The target was a DUF2924 domain-containing protein from an unclassified Massilia.

Target sequence: MKNPMRQHAIDIPVSVHVFNDLCAYRERGGDRRDLAVLAETAIAHWLALQSQQPALYAGRRAISGYQWKNLFLPSGTLLRTRYRGKSYYAAVDGDDIVFEGHKMSPSEFVNALGGAARNAWQRIWILFPNEAKWLLAARLRHQND

Starting minibinder sequence: DEDLDNILVLRIPVINKATGERDLVVFNLEFDRKKGTVDIHTFIFTREGVVSLPPIHVPVSELDETIERILEPFIVLQ

Here is the predicted structure of the unmutated complex.
């Protein structure tokens, strides 16, 4: 049974590996709960453990991704830009944006194609892991402010 | 706002036959409906990192064959 939303839900991007592990757990274990319910339950459980045994979890790693100003791009995120009618794609791999084997910033990604791009936010489209729709980075920037 | 309705993203959980590990193969398919072609950008997410394959440009009629060829080293889990 789904737990209907009373007010607001917040989208939290996760890595493709975490998503795969969650799906595999559900398939292997026969757990029929909705993925959103499972994720909320897992987060609530983790938070309870932090309150009970904070020293035991002090070294726990943050979720991998690239922090672009106030926008977090988790590992598995794709970036798209266009130059002279051609589309180019980069991926977030761990903590880094990688384009053609080179680590770079969003501005470096746009500039690597030969144009002096002053506003990467207006030129880069983002596809988060587990999402189907590309979103203009500039629109995501305002949502987080 | 740009309309990106000519792009389809496929995410295919797989087992890598060579390593036995679970990987995720991501195809970004950018269609050109005027020319009847598709640009295929393939990303393979593994425990060691992401592998980006060279882009492939084919007629839409060859899309299924091309995807099958790329997936040949894998066992599809879906």
């Amino acid at each position: 049974m789904k737990n209907p939303m009373r007010q607001h839900a917040i989208d939290i991007p996760v890595s493709v590996h975490v998503f795969n592990d969650l799906c595999a757990y559900r398939e292997r274990g026969g757990d029929r709960r909705d993925l959103a319910v499972l994720a909320e339950t897992a987060i609530a459980h983790w938070l309870a453990l932090q309150s009970q045994q904070p020293a035991l979890y002090a070294g726990r790693r943050a979720i991998s991704g690239y922090q672009w100003k106030n926008l977090f791009l988790p590992s598995g995120t794709l970036l798209r830009t266009r130059y002279r009618g051609k589309s180019y794609y980069a991926a977030v791999d761990g903590d880094d944006i990688v384009f053609e084997g080179h680590k770079m910033s969003p501005s470096e990604f746009v500039n690597a194609l030969g144009g002096a791009a002053r506003n990467a936010w207006q030129r880069i489209w983002i596809l988060f892991p587990n999402e189907a729709k590309w979103l203009l980075a500039a629109r995501l920037r305002h949502q987080n402010d | 706002d740009e309309d990106l309705d000519n792009i389809l993203v496929l995410r295919i959980p797989v087992i890598n036959k060579a390593t036995g590990e679970r990987d995720l193969v991501v195809f970004n398919l950018e269609f050109d409906r005027k020319k009847g072609t598709v640009d295929i950008h393939t990303f393979i997410f593994t425990r060691e990192g992401v592998v980006s394959l060279p882009p492939i440009h084919v007629p839409v009629s060859e899309l299924d064959e091309t995807i099958e060829r790329i997936l040949e080293p894998f066992i599809v889990l879906q």

Every structure and binding effect described here was computed, and none was measured.

The first variant had leucine in place of the binder's Glu30, and it was predicted to associate far less readily than the starting design, our template. From the second strand, the glutamate had formed salt bridges with the target's Arg80 and Arg82 and hydrogen bonds with Ser87 and Tyr89. Leucine can do neither and merely rested against Tyr89. The binder's Asp1 picked up both arginines, apparently without making up the loss.

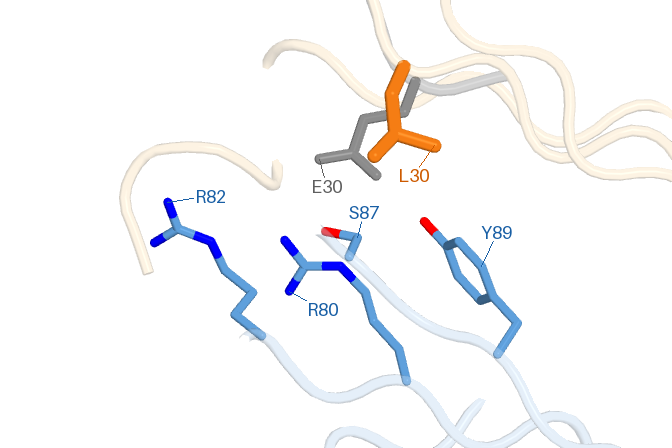
Leucine in place of Glu30, near Arg80, Arg82, Ser87 and Tyr89, with the old side chain gray, the new one orange and target residues blue. Each close-up shows one of several predicted models, with close polar atoms joined by dashes; the description keeps to bonds found in a majority of the models.

With isoleucine in place of Glu2, predicted binding was weaker than the template's. Glu2, in the binder's opening loop, had lain against the target's Trp125, whereas isoleucine found no lasting partner. Removing a negative charge near an arginine-bearing surface may also have mattered.

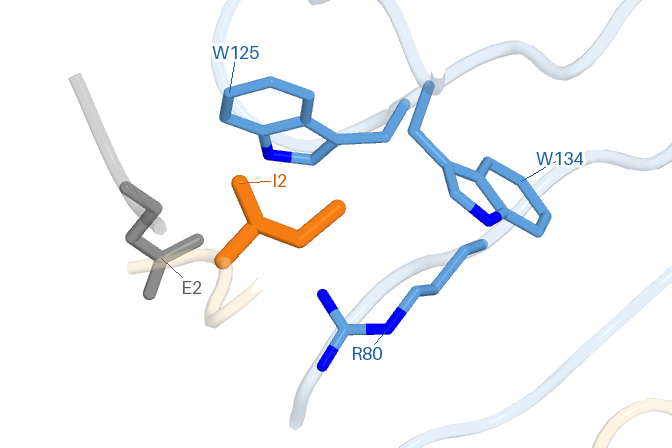
Isoleucine in place of Glu2, with the old binder overlaid on the new pose, and the target's Arg80, Trp125 and Trp134.

With isoleucine in place of Glu30, the binder was expected to bind far worse, and it could not be placed reliably on the target. Like leucine, isoleucine offers nothing to replace the salt bridges and hydrogen bonds.

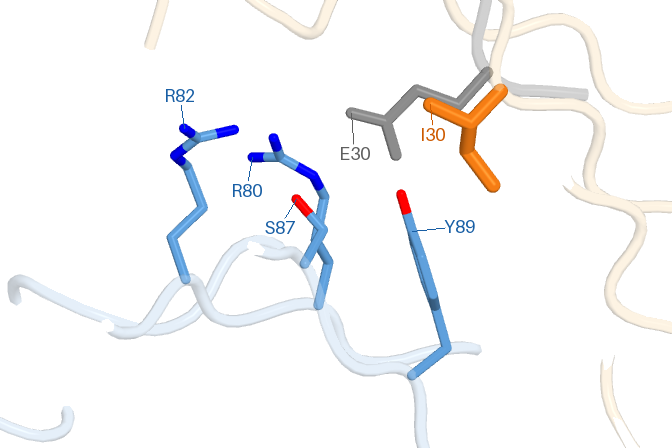
Isoleucine in place of Glu30, with the target's Arg80, Arg82, Ser87 and Tyr89.

Phenylalanine in place of Asn28 reduced the predicted affinity. This second-strand asparagine had hydrogen-bonded to the target's Tyr89 and Trp134. The ring gave up those bonds for nonpolar contact with both residues and with Leu78, while the binder's Ile7 lost touch with Trp134. Perhaps a rigid ring fitted awkwardly here.

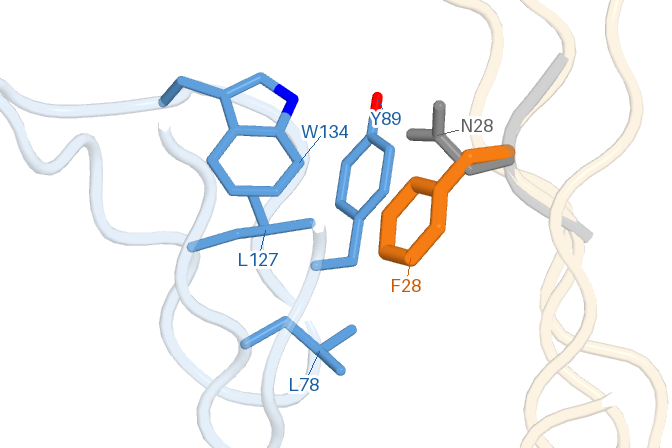
Phenylalanine in place of Asn28, with the old binder overlaid on the new pose, and the target's Leu78, Tyr89, Leu127 and Trp134.

With asparagine in place of Glu30, the modelled grip was looser than the template's. Shorter and uncharged, asparagine only grazed the target's Ser87 and kept none of the glutamate's bonds. Polarity alone did not seem to be enough.

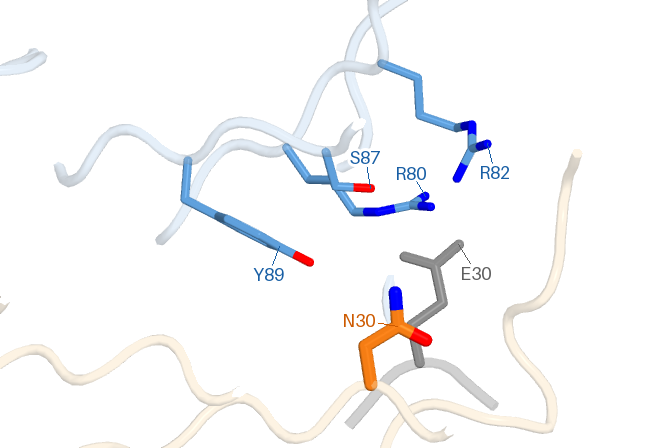
Asparagine in place of Glu30, with the target's Arg80, Arg82, Ser87 and Tyr89.

The variant with phenylalanine in place of Glu30 was predicted to associate far less readily. No dependable arrangement of the complex emerged, so there were no new contacts to read, but a bulky nonpolar ring presumably suited this charged patch poorly.

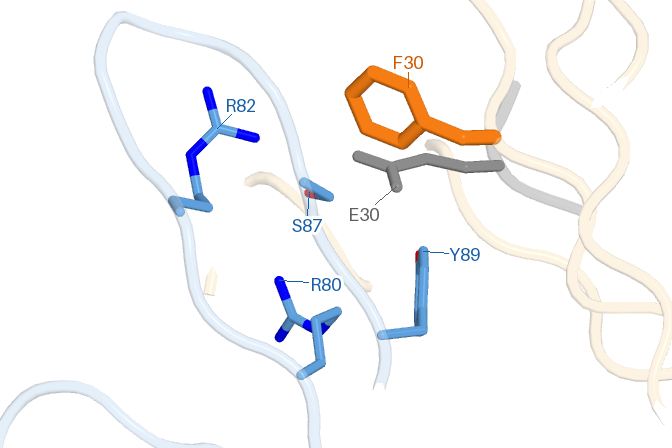
Phenylalanine in place of Glu30, with the target's Arg80, Arg82, Ser87 and Tyr89.

With glutamine in place of Arg47, computed binding was on par with the template's, and the replacement was not kept. This loop arginine had only brushed the target's His17, and glutamine made no regular contact, so there was probably little to lose.

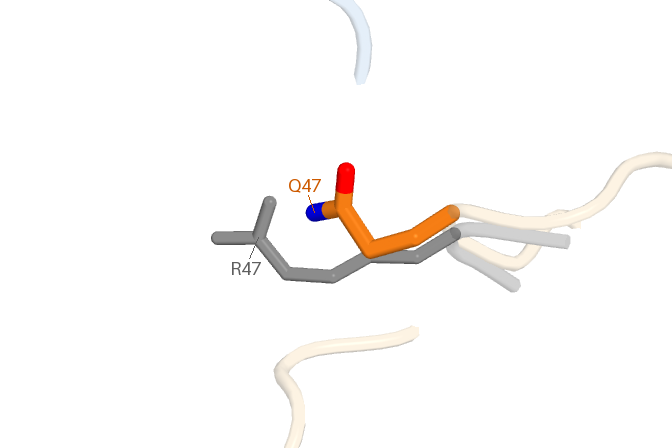
Glutamine in place of Arg47, with no target residue close enough to draw.

With tyrosine in place of Arg11, the binder was expected to bind about the same. From the first strand, arginine had hydrogen-bonded to the backbone of the target's Phe128 and Glu131 and touched Pro129. Tyrosine retained a bond to the Glu131 backbone and leaned against Asn130 and Glu131, apparently an even trade. The template kept its arginine.

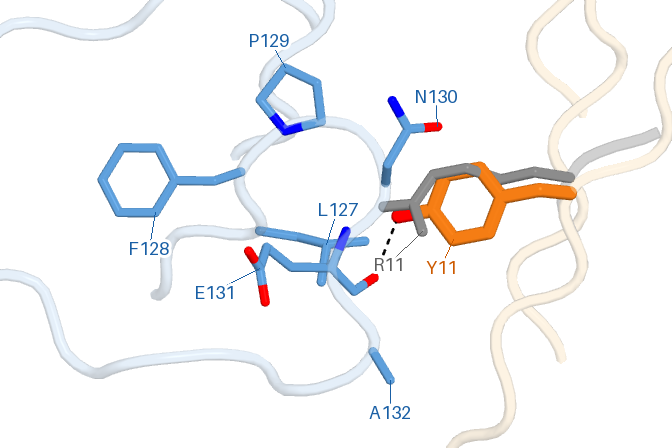
Tyrosine in place of Arg11, beside the target's stretch from Leu127 to Ala132.

Aspartate in place of Glu2 was neutral for predicted affinity and was not adopted. It lost the contact with the target's Trp125, just as isoleucine had, so that loss alone could not explain the earlier setback. The negative charge, which aspartate preserved, may have counted for more.

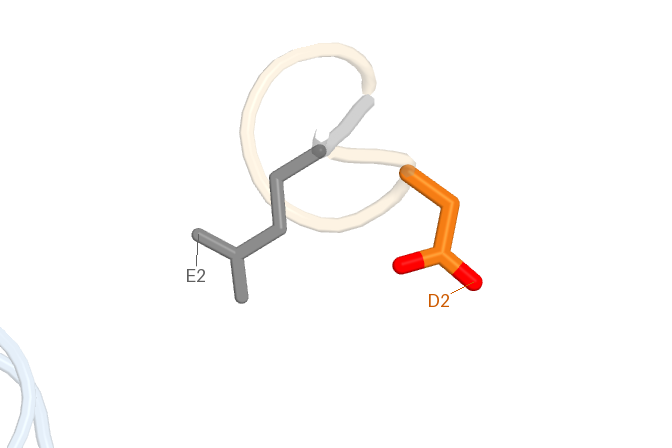
Aspartate in place of Glu2, with the old binder overlaid on the new pose and no target residue near enough to draw.

With threonine in place of Glu30, the modelled grip loosened. Threonine barely reached the target's Tyr89, and the salt bridges and hydrogen bonds were gone. Both neutral polar residues had cost less than the hydrophobic ones, but neither matched glutamate, probably for want of reach and charge.

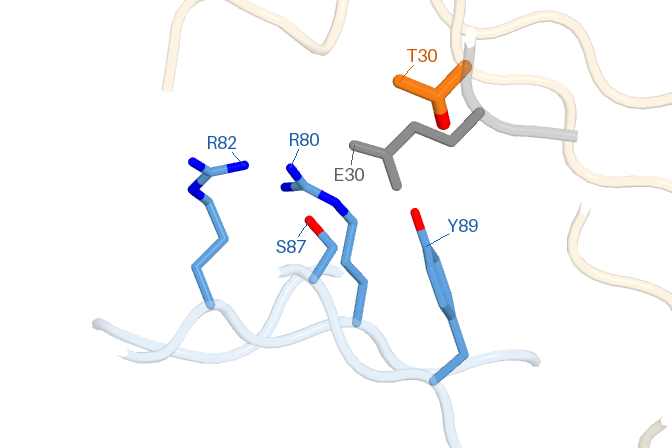
Threonine in place of Glu30, with the target's Arg80, Arg82, Ser87 and Tyr89.

The variant with leucine in place of Phe43 was predicted to associate more readily, and it became the template. On the third strand, phenylalanine had pressed against the target's Leu78, Tyr89 and Ala91, which leucine only skimmed. Elsewhere, the binder's Leu4 gained contact with Arg80, Val9 with Trp134, and Glu30 with more of Tyr89, although Glu2, Ile7 and Asn28 each lost an interaction. The local contacts did not explain the gain; a smaller nonpolar side chain may have let the surrounding surfaces settle together.

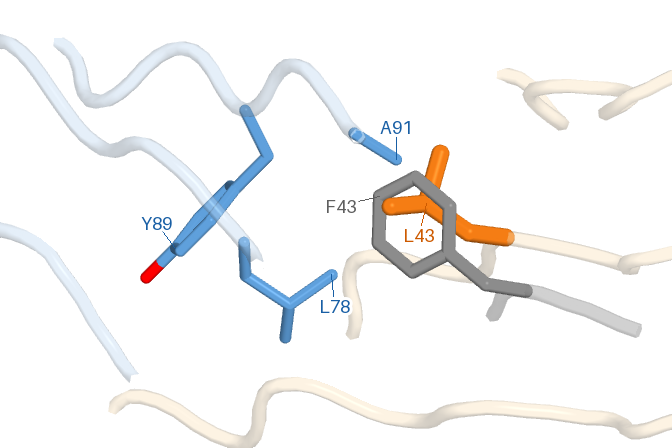
Leucine in place of Phe43, with the target's Leu78, Tyr89 and Ala91.

With serine in place of His41, predicted binding matched that of the new template, which stayed unchanged. This third-strand histidine had touched the target's Ser87 and Tyr89, and serine kept only Tyr89. The binder's Glu30 meanwhile traded its Tyr89 interactions for a salt bridge with Arg82, so gains and losses may have cancelled.

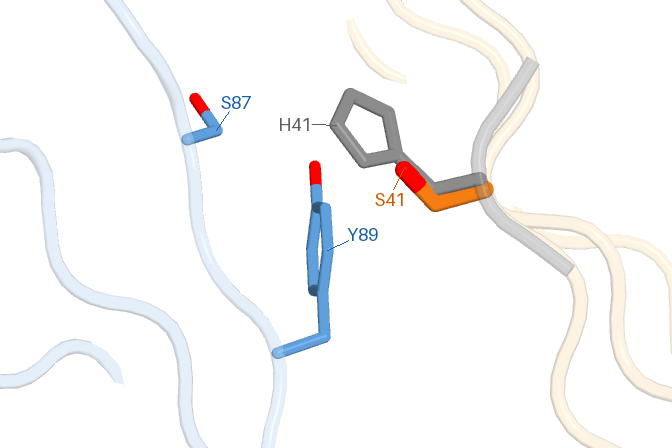
Serine in place of His41, with the target's Ser87 and Tyr89.

With arginine in place of Leu43, the binder was expected to bind far worse, and its position on the target became uncertain. Leucine had sat lightly over the target's Leu78, Tyr89 and Ala91, a largely nonpolar patch where a long, charged side chain would probably be costly to bury.

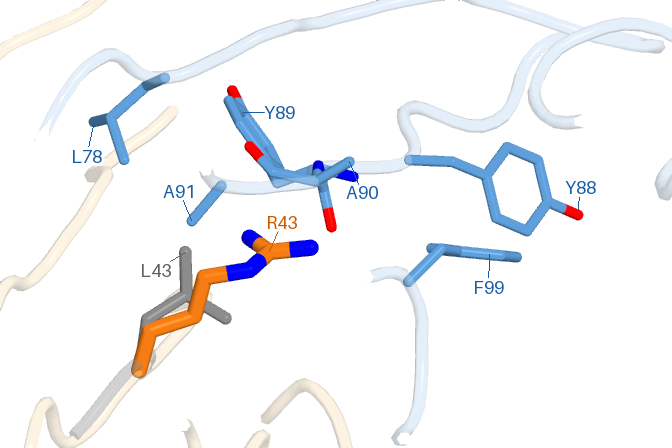
Arginine in place of Leu43, overlaid on the earlier design's pose, with target residues including Leu78, Tyr89 and Ala91.

Methionine in place of Asn28 enhanced the predicted affinity, and this variant, which also carried Leu43, became the template. Asparagine had by now lost its hydrogen bonds and simply lay against the target's Tyr89. Methionine touched the same residue, while the binder as a whole shifted. A flexible nonpolar chain may have suited this spot better than an unpaired amide or a rigid ring, although phenylalanine had been tested only alongside Phe43.

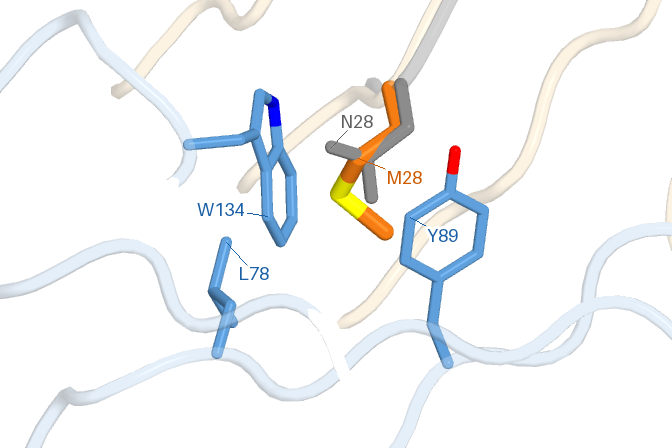
Methionine in place of Asn28, with the target's Leu78, Tyr89 and Trp134.

With tyrosine in place of Phe45, the modelled grip was looser than the template's. This third-strand phenylalanine had nestled against the target's Leu56, Gly76, Leu78 and Ala91. Tyrosine kept Gly76 and Ala91 but exchanged the leucines for Val16. The binder moved, and its Arg11 lost the hydrogen bonds to the target's backbone. The added hydroxyl may have been hard to accommodate in this nonpolar site.

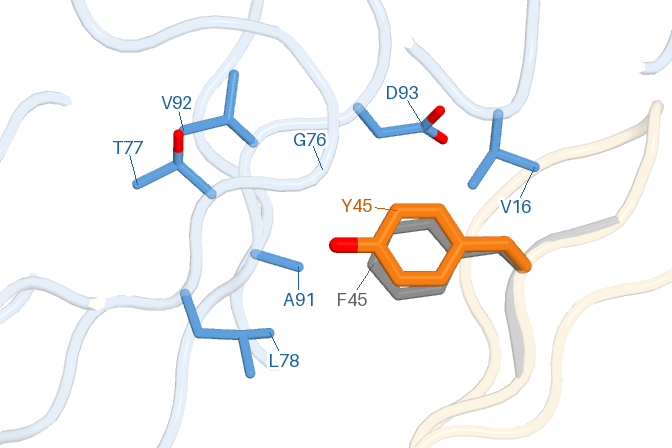
Tyrosine in place of Phe45, with the old binder overlaid on the new pose, and target residues including Val16, Gly76, Leu78 and Ala91.

The variant with asparagine in place of Asp1 was predicted to associate about as readily as the template, and was not retained. Neither residue held a stable contact from this end of the chain. The binder's Arg22 gained a salt bridge with the target's Glu27, and its Leu24 reached Val16, with no evident benefit.

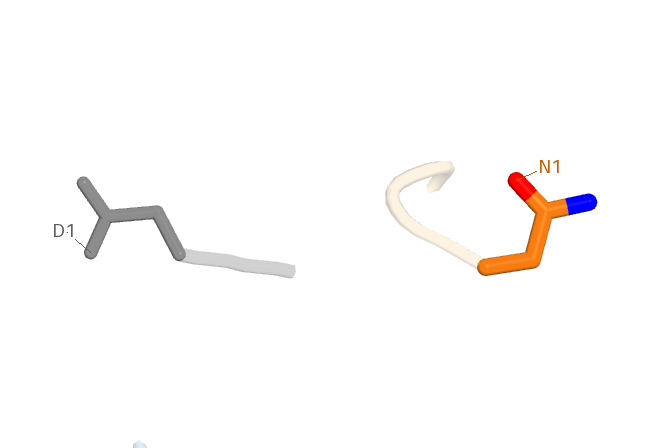
Asparagine in place of Asp1, with the old binder overlaid on the new pose and no target residue within drawing range.

With proline in place of Leu4, computed binding was level with the template's, and leucine stayed. Both residues lay against the target's Arg80, Trp125 and Trp134, suggesting that either nonpolar shape could serve in this loop.

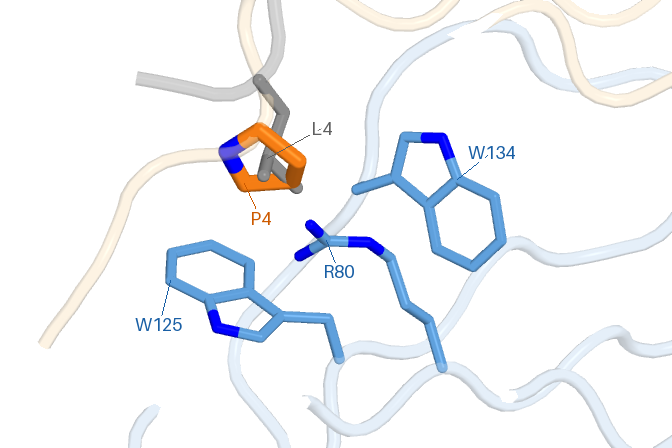
Proline in place of Leu4, with the target's Arg80, Trp125 and Trp134.

With threonine in place of Val60, the binder was expected to bind much as before, and the template was unchanged. This helix position made no sustained contact with the target in either form.

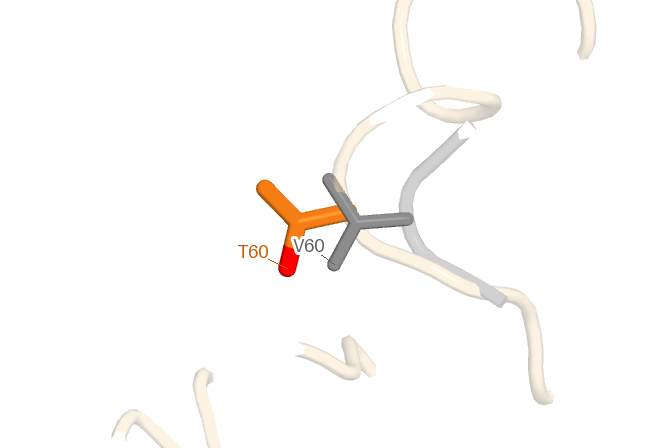
Threonine in place of Val60, with no target residue close enough to draw.

Lysine in place of Arg47 left the predicted affinity about the same and was not kept. In this template the arginine just grazed the target's Ala58, and lysine had no consistent partner. As with glutamine, the loop position seemed to contribute little.

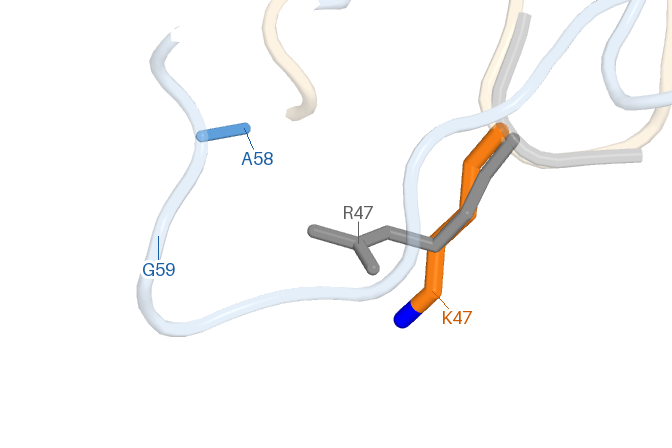
Lysine in place of Arg47, with the target's Ala58 and Gly59.

The best design therefore carried leucine in place of Phe43 and methionine in place of Asn28. It was predicted to bind far better than the starting design, with a confidently modelled interface.

Final sequence: DEDLDNILVLRIPVINKATGERDLVVFMLEFDRKKGTVDIHTLIFTREGVVSLPPIHVPVSELDETIERILEPFIVLQ

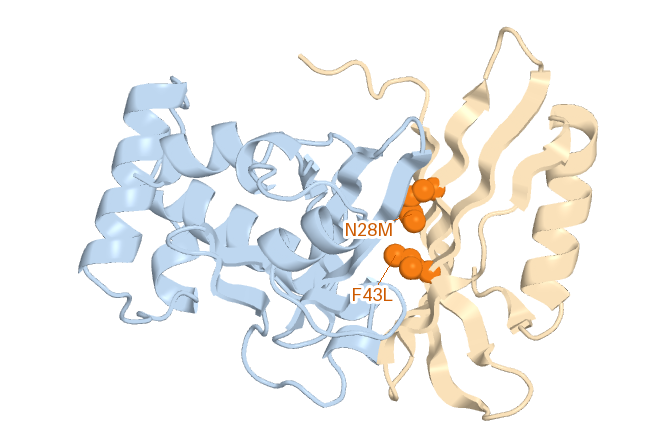
The whole final complex, with the target pale blue, the binder pale orange and the side chains that differ from the start as orange spheres.

What, then, did this target want? Most clearly, the predictions favored glutamate at binder position 30, which in the final design paired with the target's Arg80 and hydrogen-bonded to Ser87 and Tyr89. Nearby, they favored nonpolar side chains of the appropriate shape: methionine at 28 against Tyr89, leucine rather than phenylalanine at 43, and phenylalanine at 45 against Leu56, Gly76, Leu78 and Ala91.

Around that core, the predictions accepted leucine or proline at binder position 4, against the target's Trp125 and Trp134, and arginine or tyrosine at 11, bonding to the backbone at Glu131. They preferred an acidic residue at 2. The binder's Ile7 and Val9 added nonpolar contact but were never varied, while positions 1, 41, 47 and 60 tolerated the replacements tried.

The changes the predictions most disfavored were a hydrophobic residue at binder position 30 and arginine at 43. They also argued against short neutral residues at 30, isoleucine at 2, tyrosine at 45 and, at least alongside Phe43, phenylalanine at 28.